Scientist: The target is an amidase domain-containing protein from Agaricomycetes, with the sequence: MNIHTPSSSPPKLYKFHEPAPHFVQKSILDEEPAWVVDIALQALQDSGIEPAEWGALLYRRMGVPITIKDYFYLIPDDNITAASDILTSLGLPLSKPSRLHMLSEGDMAAKGIHHRISRSTLPSSVSHIVLYPLSFSTVLPSELERRPPLHISSSYRCPTIMVPRRTATYASLIRMMSRYSQHCATRTLLSSDLSELVGYDLLSLEGGYVDPEDSAEWERLDIDGRIQRAVALVRQWSWEEEWREGEQWIGDALAWIVEGTADIANLPCAP

The starting minibinder is: MMTFAEFVRQIKSDPPPEWAEFFLNVLDKGVGILGKIFGVDLNEEDLAELRAILEENKDKLKELAKEYKEKKEKKKKK

Structure prediction before any mutation:
């Protein structure tokens, strides 16, 4: 893996009066997206801003086999404008969510400040850092823990990053779902994310999915045993007081979802 | 009935294999029908983005569709 400094020094051109027309100075956007993120995170942390991993990064850490295209970070509310200004000063342009993103992703698109980290703007190849206010996630600072970052293995620029605890991640999704009406785009995405985590993280399903009509596959994978162990784990979290005061119901709801006796769709919603 | 948000999410994640043929048919017949199906006003820029998302996931969808057909044939032989 090649490590590259955030501002590659252009060659000194003291004797160049008329540089070749096709010669272009390197920009940060010429780096691979993961390296751009690495430079950006260093700049944020050097300024005293503490990003926390969120979204696909967090789910991948929890075992969801998702390809990282956009890099999502939670930023303390007081710091989010400063964080965005730092990214702009690094040469990472602001990028408004497209109309399609707004239609299909709701507040997951609307509440994020998007900075492009790729040279390409084409939908199939564009990549972003997306900053969210920490309050949007409902995660408290006390629910974050310091871990090695996921954007690059063994980052020299960013040796640690904040990461929501596993239990706080489940609680965040369930709390956020309660703030949205039953069929809106935001709730649909939150529900889908929770379903993926139940399958991959709690049930440890290699494919994340087992055909409901395939009783032989259910028996082969010992789904009943996986359910029993996952419920035991969720109840252990409740016993260990991992949920906030007054939120024991989150543990109950999660256990029932794992058992299949409650549907994620039936979790509380906004009127 | 699947919402538009669910449709877009399923393309980008791990859709159930039985839906893979539907997604491939949308790509083949053109994404323009999605507005009518979901009751959503999609402009040309939206449609170009949707096509790009489907193309990006096309090989995955083909594998899921093949997997579903093979499973269906095994069930029929029982």
């Amino acid at each position: 893996m090649n490590i590259h400094t955030p501002s590659s020094s252009p060659p000194k051109l003291y004797k160049f009066h008329e540089p070749a027309p096709h010669f272009v100075q390197k920009s940060i956007l010429d780096e691979e997206p993961a390296w751009v993120v690495d430079i950006a995170l260093q700049a944020l942390q050097d300024s005293g801003i503490e990003p926390a991993e969120w979204g696909a990064l967090l789910y991948r850490r929890m075992g969801v086999p998702i390809t990282i295209k956009d890099y999502f970070y939670l930023i303390p509310d007081d710091n989010i404008t400063a964080a965005s200004d730092i990214l702009t000063s690094l040469g990472l342009p602001l990028s408004k969510p497209s109309r399609l993103h707004m239609l299909s992703e709701g507040d997951m698109a609307a509440k994020g400040i998007h900075h492009r980290i790729s040279r390409s703007t084409l939908p199939s190849s564009v990549s972003h850092i997306v900053l969210y206010p920490l309050s949007f996630s409902t995660v408290l600072p006390s629910e974050l823990e310091r871990r090695p970052p996921l954007h690059i293995s063994s980052s020299y620029r960013c040796p640690t990053i904040m990461v929501p605890r596993r239990t706080a991640t489940y609680a965040s999704l369930i709390r956020m779902m309660s703030r949205y009406s039953q069929h809106c785009a935001t709730r649909t995405l939150l529900s889908s994310d929770l379903s993926e985590l139940v399958g991959y993280d709690l049930l440890s399903l290699e494919g994340g999915y087992v055909d409901p009509e395939d009783s032989a596959e259910w028996e082969r994978l010992d789904i009943d045993g996986r359910i029993q162990r996952a419920v035991a784990l969720v109840r252990q979290w409740s016993w260990e007081e991992e949920w906030r005061e007054g939120e024991q119901w989150i543990g109950d709801a999660l256990a029932w979802i794992v058992e299949g006796t409650a549907d994620i769709a039936n979790l509380p919603c906004a009127p | 009935m699947m919402t538009f948000a669910e449709f877009v999410r399923q393309i980008k994640s791990d859709p159930p294999p039985e839906w893979a043929e539907f997604f491939l048919n949308v790509l083949d017949k053109g994404v323009g029908i999605l507005g009518k199906i979901f009751g959503v006003d999609l402009n040309e820029e939206d449609l170009a983005e949707l096509r790009a998302i489907l193309e990006e996931n096309k090989d995955k969808l083909k594998e899921l569709a093949k997997e579903y057909k093979e499973k269906k044939e095994k069930k029929k032989k029982k």

All structures and binding outcomes here are computed predictions, not measurements.

What happens when the binder takes P17E, L42E and K71H?

Colleague: That mutant is predicted to be severely damaging. Binder loop residue L42 grazes target R99 and L103, while P17 in helix 2 and K71 in helix 4 make no lasting contact. The mutant has no reliable placement, so its new contacts are unknown. The starting sequence remains the working design.

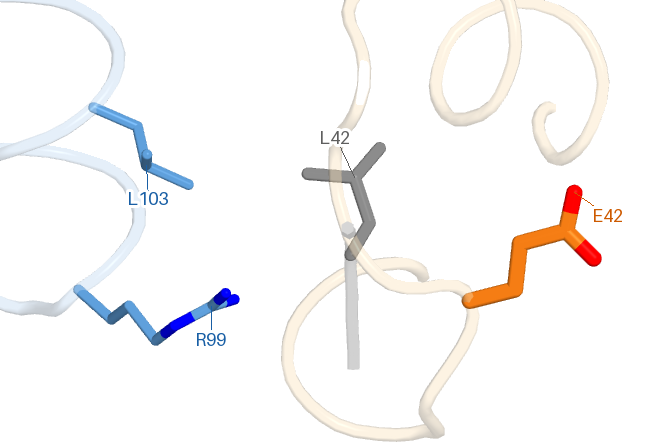
L42E overlaid on the earlier pose, with the old side chain gray, the new one orange, and target R99 and L103 blue. Here and below, any dashes link polar atoms that lie close in one sampled model; some don't hold up in repeat predictions, and the text doesn't count them.

Scientist: What about N43Y, L50W and E56D?

Colleague: They are predicted to diminish binding sharply. In helix 4, binder L50 rests against target L100 and E56 skims target K69 and S124; loop residue N43 just reaches target R99. No dependable complex emerges afterward. Tryptophan may be too bulky beside L100, though any of the substitutions could be responsible.

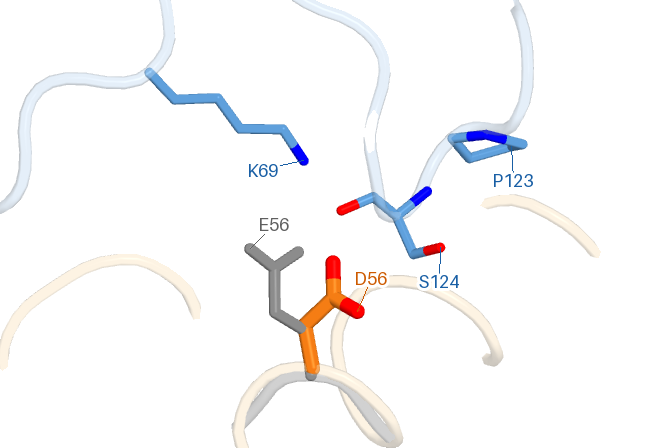
E56D overlaid on the earlier pose, near target K69, P123 and S124.

Scientist: And D46L, I53V and E56R, all in helix 4?

Colleague: Heavy damage is predicted, with no trustworthy pose. Binder D46 forms a salt bridge with target R99, which leucine cannot keep, and E56R would bring positive charge near target K69. Either could plausibly matter more than shortening binder I53, which only brushes target L100.

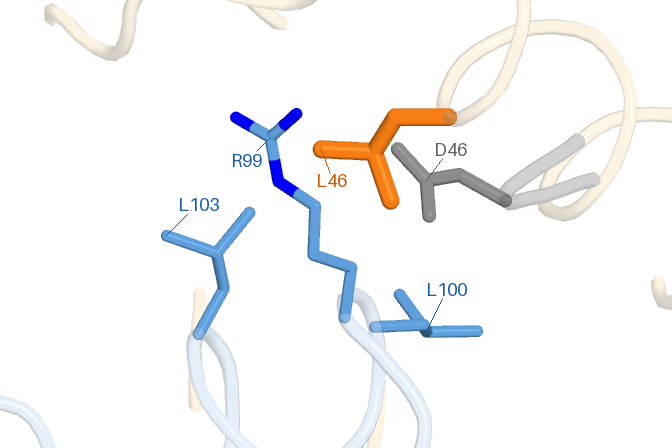
D46L beside target R99, L100 and L103.

Scientist: How does L42E fare with N43Q?

Colleague: The pair is predicted to be highly damaging. Both binder loop residues originally touch target R99 lightly, and the mutant cannot be placed with confidence. Glutamate might seem a good partner for arginine, but it may suit the neighboring hydrophobic target L103 poorly.

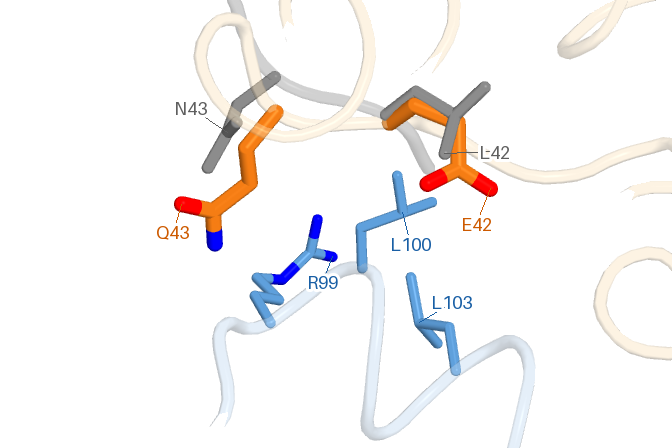
L42E and N43Q overlaid on the earlier pose, near target R99, L100 and L103.

Scientist: What about the opposite charge, L42K, together with E6A?

Colleague: Predicted binding diminishes steeply, leaving the pose uncertain. Alanine trims binder E6 in helix 1, which lies against target T188, while lysine puts a like charge near target R99. Binder position 42 may dislike either charge, although E6A clouds that inference.

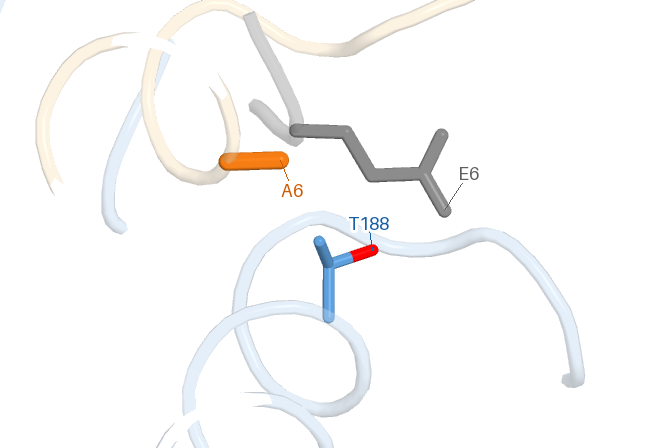
E6A beside target T188.

Scientist: What do R9Q, P17L and E49F do?

Colleague: They are predicted to be very damaging. Binder R9 in helix 1 lies on target L189, hydrogen bonds to S192 and forms a salt bridge with D193. Binder E49 in helix 4 hydrogen bonds to target S98 and nestles against L100 and P123. Glutamine lacks the charge and phenylalanine the hydrogen-bonding group, which may explain why no convincing complex remains.

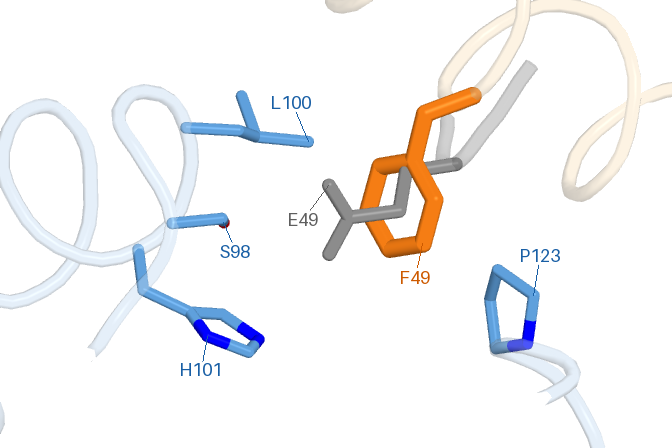
E49F among target S98, L100, H101 and P123.

Scientist: And N43W, D46Q and A52V?

Colleague: These are expected to diminish binding greatly. Binder A52 in helix 4 has no stable target contact, and tryptophan adds bulk to the loop near target R99. Glutamine keeps binder position 46 polar but cannot form its salt bridge. Without a reliable new pose, that loss is only a candidate cause.

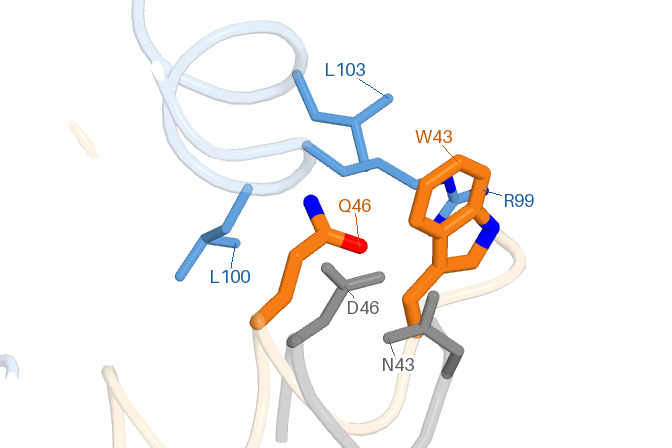
D46Q and N43W overlaid on the earlier pose, near target R99, L100 and L103.

Scientist: Suppose L42E comes with E56N.

Colleague: The prediction is again severely damaging. Both binder residues originally touch the target only lightly, and the mutant's placement is unresolved, so contacts explain little. Every mutant with a charge at 42 fares badly, hinting that leucine supports the binder's loop, though none changes it alone.

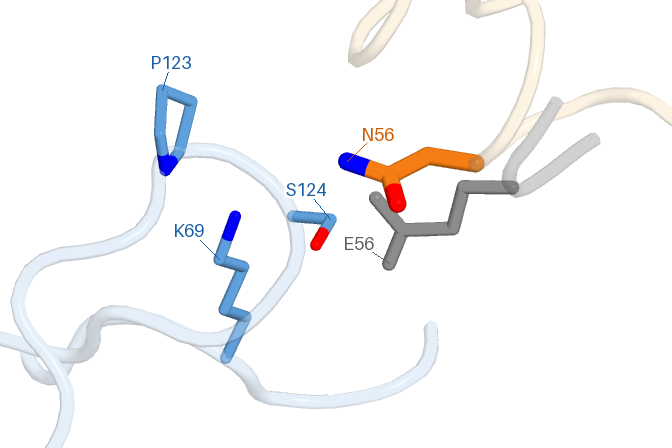
E56N near target K69, P123 and S124.

Scientist: What comes of D14F and D46W?

Colleague: Modelled binding is drastically diminished, with no credible pose. Binder loop residue D14 has no persistent contact, so suspicion falls on D46W, which trades the charged partner of target R99 for a large ring. An effect of D14F remains possible.

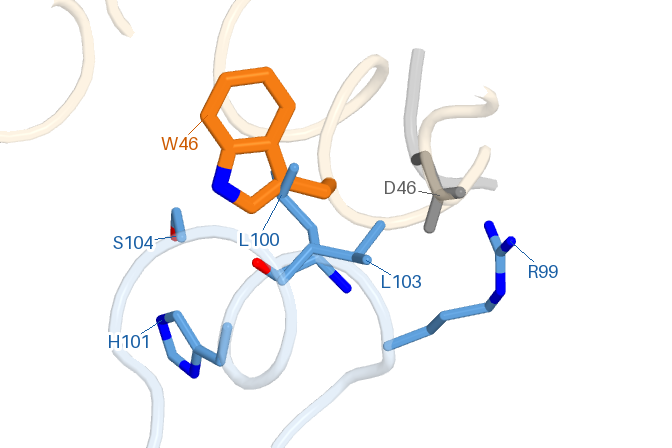
D46W overlaid on the earlier pose, near target R99, L100, H101, L103 and S104.

Scientist: How about F4Y with E49K?

Colleague: This mutant is predicted to be strongly damaging. Binder F4 in helix 1 and E49 both lean on target L100, and their replacements cannot be located reliably. Tyrosine's hydroxyl may fit that hydrophobic spot poorly, while lysine reverses a charge and probably forfeits the hydrogen bond to target S98.

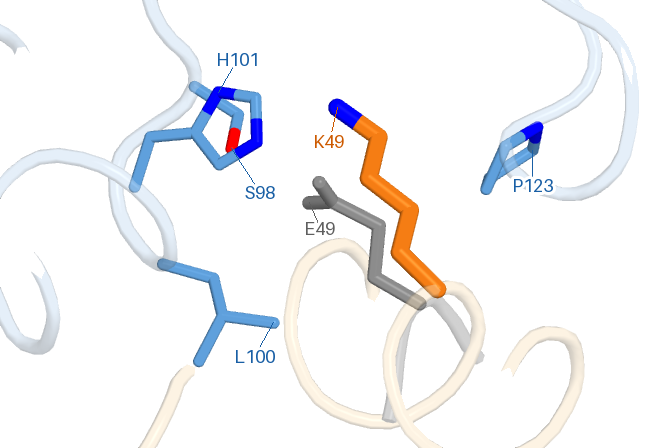
E49K overlaid on the earlier pose, near target S98, L100, H101 and P123.

Scientist: And I53D with E56D?

Colleague: They are predicted to be tolerated, with little change, so the working design stays. Binder residue 53 shifts its faint contact from target L100 to P123, and D56 settles against target S124. Elsewhere, binder T3 gains contact with target T188 and binder A5 with target L189. Binder R9 loses its hydrogen bond to target S192, and binder K12 its salt bridge to target E105. Gains and losses may cancel. This also points toward N43Y or L50W as the trouble in the earlier E56D mutant.

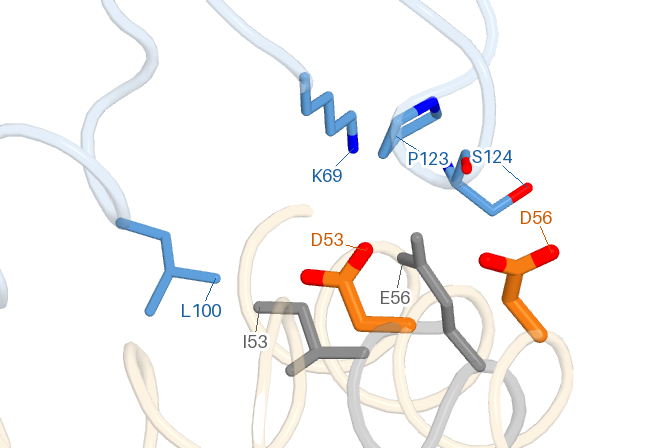
E56D and I53D near target K69, L100, P123 and S124.

Scientist: What happens with S13Q, L50I and I53M?

Colleague: They are predicted to boost binding greatly, and this mutant becomes the working design. Binder loop residue 13, previously without a steady partner, now meets target I66. Binder I50 keeps the contact with target L100, and M53 lies against target P123, whereas isoleucine merely grazed L100. The longer side chains at 13 and 53 plausibly reach more surface, but no substitution can be credited alone. Binder D14 also gains a hydrogen bond to target T67. As in the preceding mutant, binder T3 and A5 gain their contacts and R9 loses its bond to target S192.

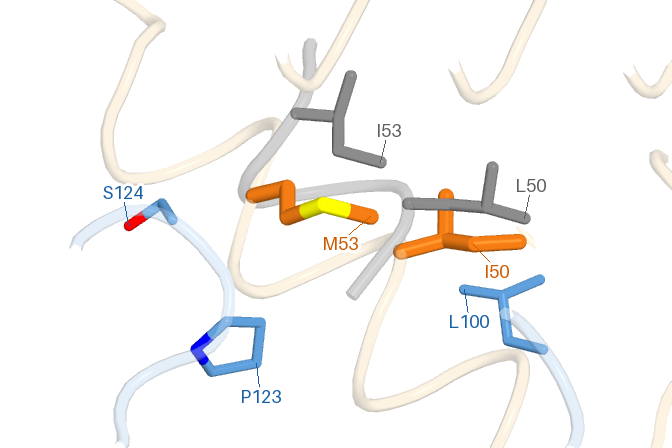
I53M and L50I near target L100, P123 and S124.

Scientist: From there, what do K12P, V40F and E56S do?

Colleague: The combination is predicted to be very damaging, with no reliable placement. In the working design, binder K12 pairs with target E105, E56 touches and hydrogen bonds to target S124, and loop residue V40 skims target L103. Proline removes the salt bridge and may distort helix 1, serine may fall short, and phenylalanine may crowd the loop.

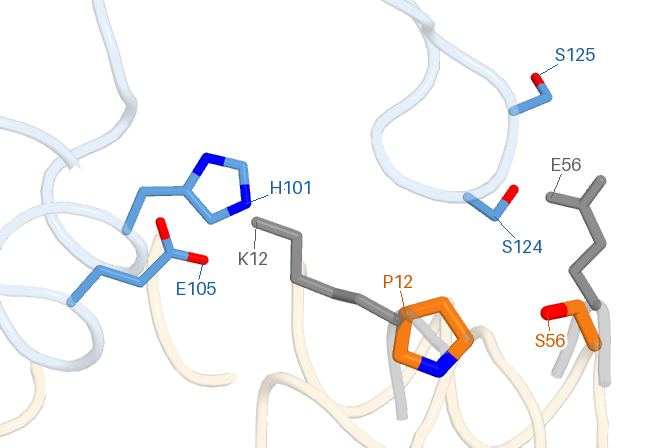
E56S and K12P near target H101, E105, S124 and S125.

Scientist: What about R9W, K12N and M53Q?

Colleague: They are predicted to diminish binding severely, and the new contacts are uncertain. The binder loses the positive charges that pair with target D193 and E105, and its side chain against target P123 turns polar. Since aspartate at 53 is tolerated in an earlier mutant, the lost salt bridges seem the likelier cause.

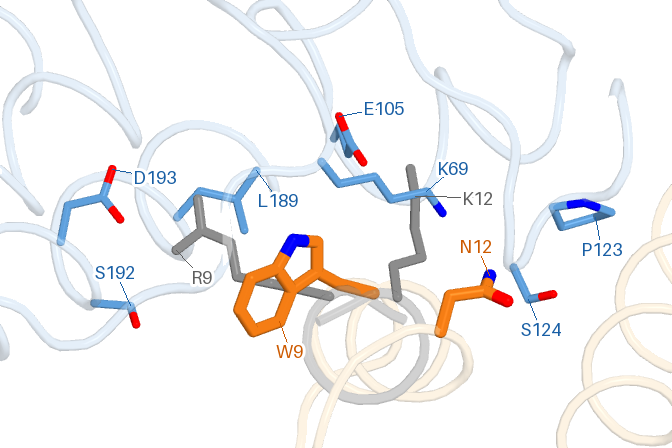
K12N and R9W with target residues including E105, L189, S192 and D193.

Scientist: And F4L with I11L?

Colleague: This pair is predicted to be advantageous, and both helix 1 substitutions join the working design. Binder L4 keeps phenylalanine's contacts with target L100 and S104 and adds L103, although binder T3 loses touch with target T188. Leucine may fit this hydrophobic patch better than a rigid ring. Binder residue 11 has no steady target contact before or after, but could contribute indirectly.

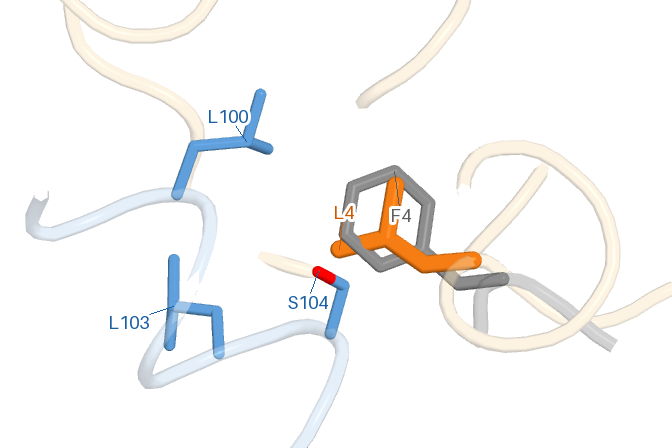
F4L against target L100, L103 and S104.

Scientist: Which design comes out best overall?

Colleague: The one carrying F4L, I11L, S13Q, L50I and I53M, which is predicted to bind far better than the start, with a confidently modelled interface.

Its sequence is: MMTLAEFVRQLKQDPPPEWAEFFLNVLDKGVGILGKIFGVDLNEEDLAEIRAMLEENKDKLKELAKEYKEKKEKKKKK

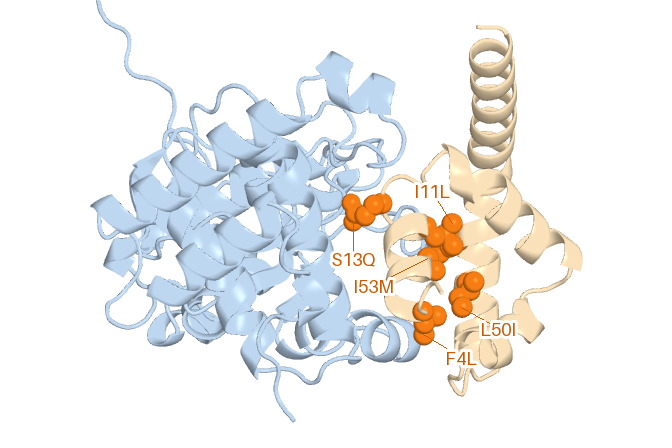
The final complex, with the target pale blue, the binder pale orange and side chains that differ from the start as orange spheres.

Scientist: So what does this target want from a binder?

Colleague: The predictions favor moderately sized hydrophobic side chains around target L100, L103 and P123, supplied by binder L4, I50 and M53. Complementary charges flank that patch: binder R9, K12 and D46 pair with target D193, E105 and R99, respectively. Binder D14, E49 and E56 supply hydrogen bonds to target T67, S98 and S124, and the backbone of binder D41 bonds to target R99. Binder Q13 reaches target I66, while binder A5, E6 and V8 seat helix 1 against target A185, T188, L189 and S104.

The predictions disfavor mutants that remove those salt bridges, replace binder E49, charge position 42, or put tyrosine at 4, proline at 12 or tryptophan at 50. Because every mutant combines substitutions, each single-position preference remains an inference.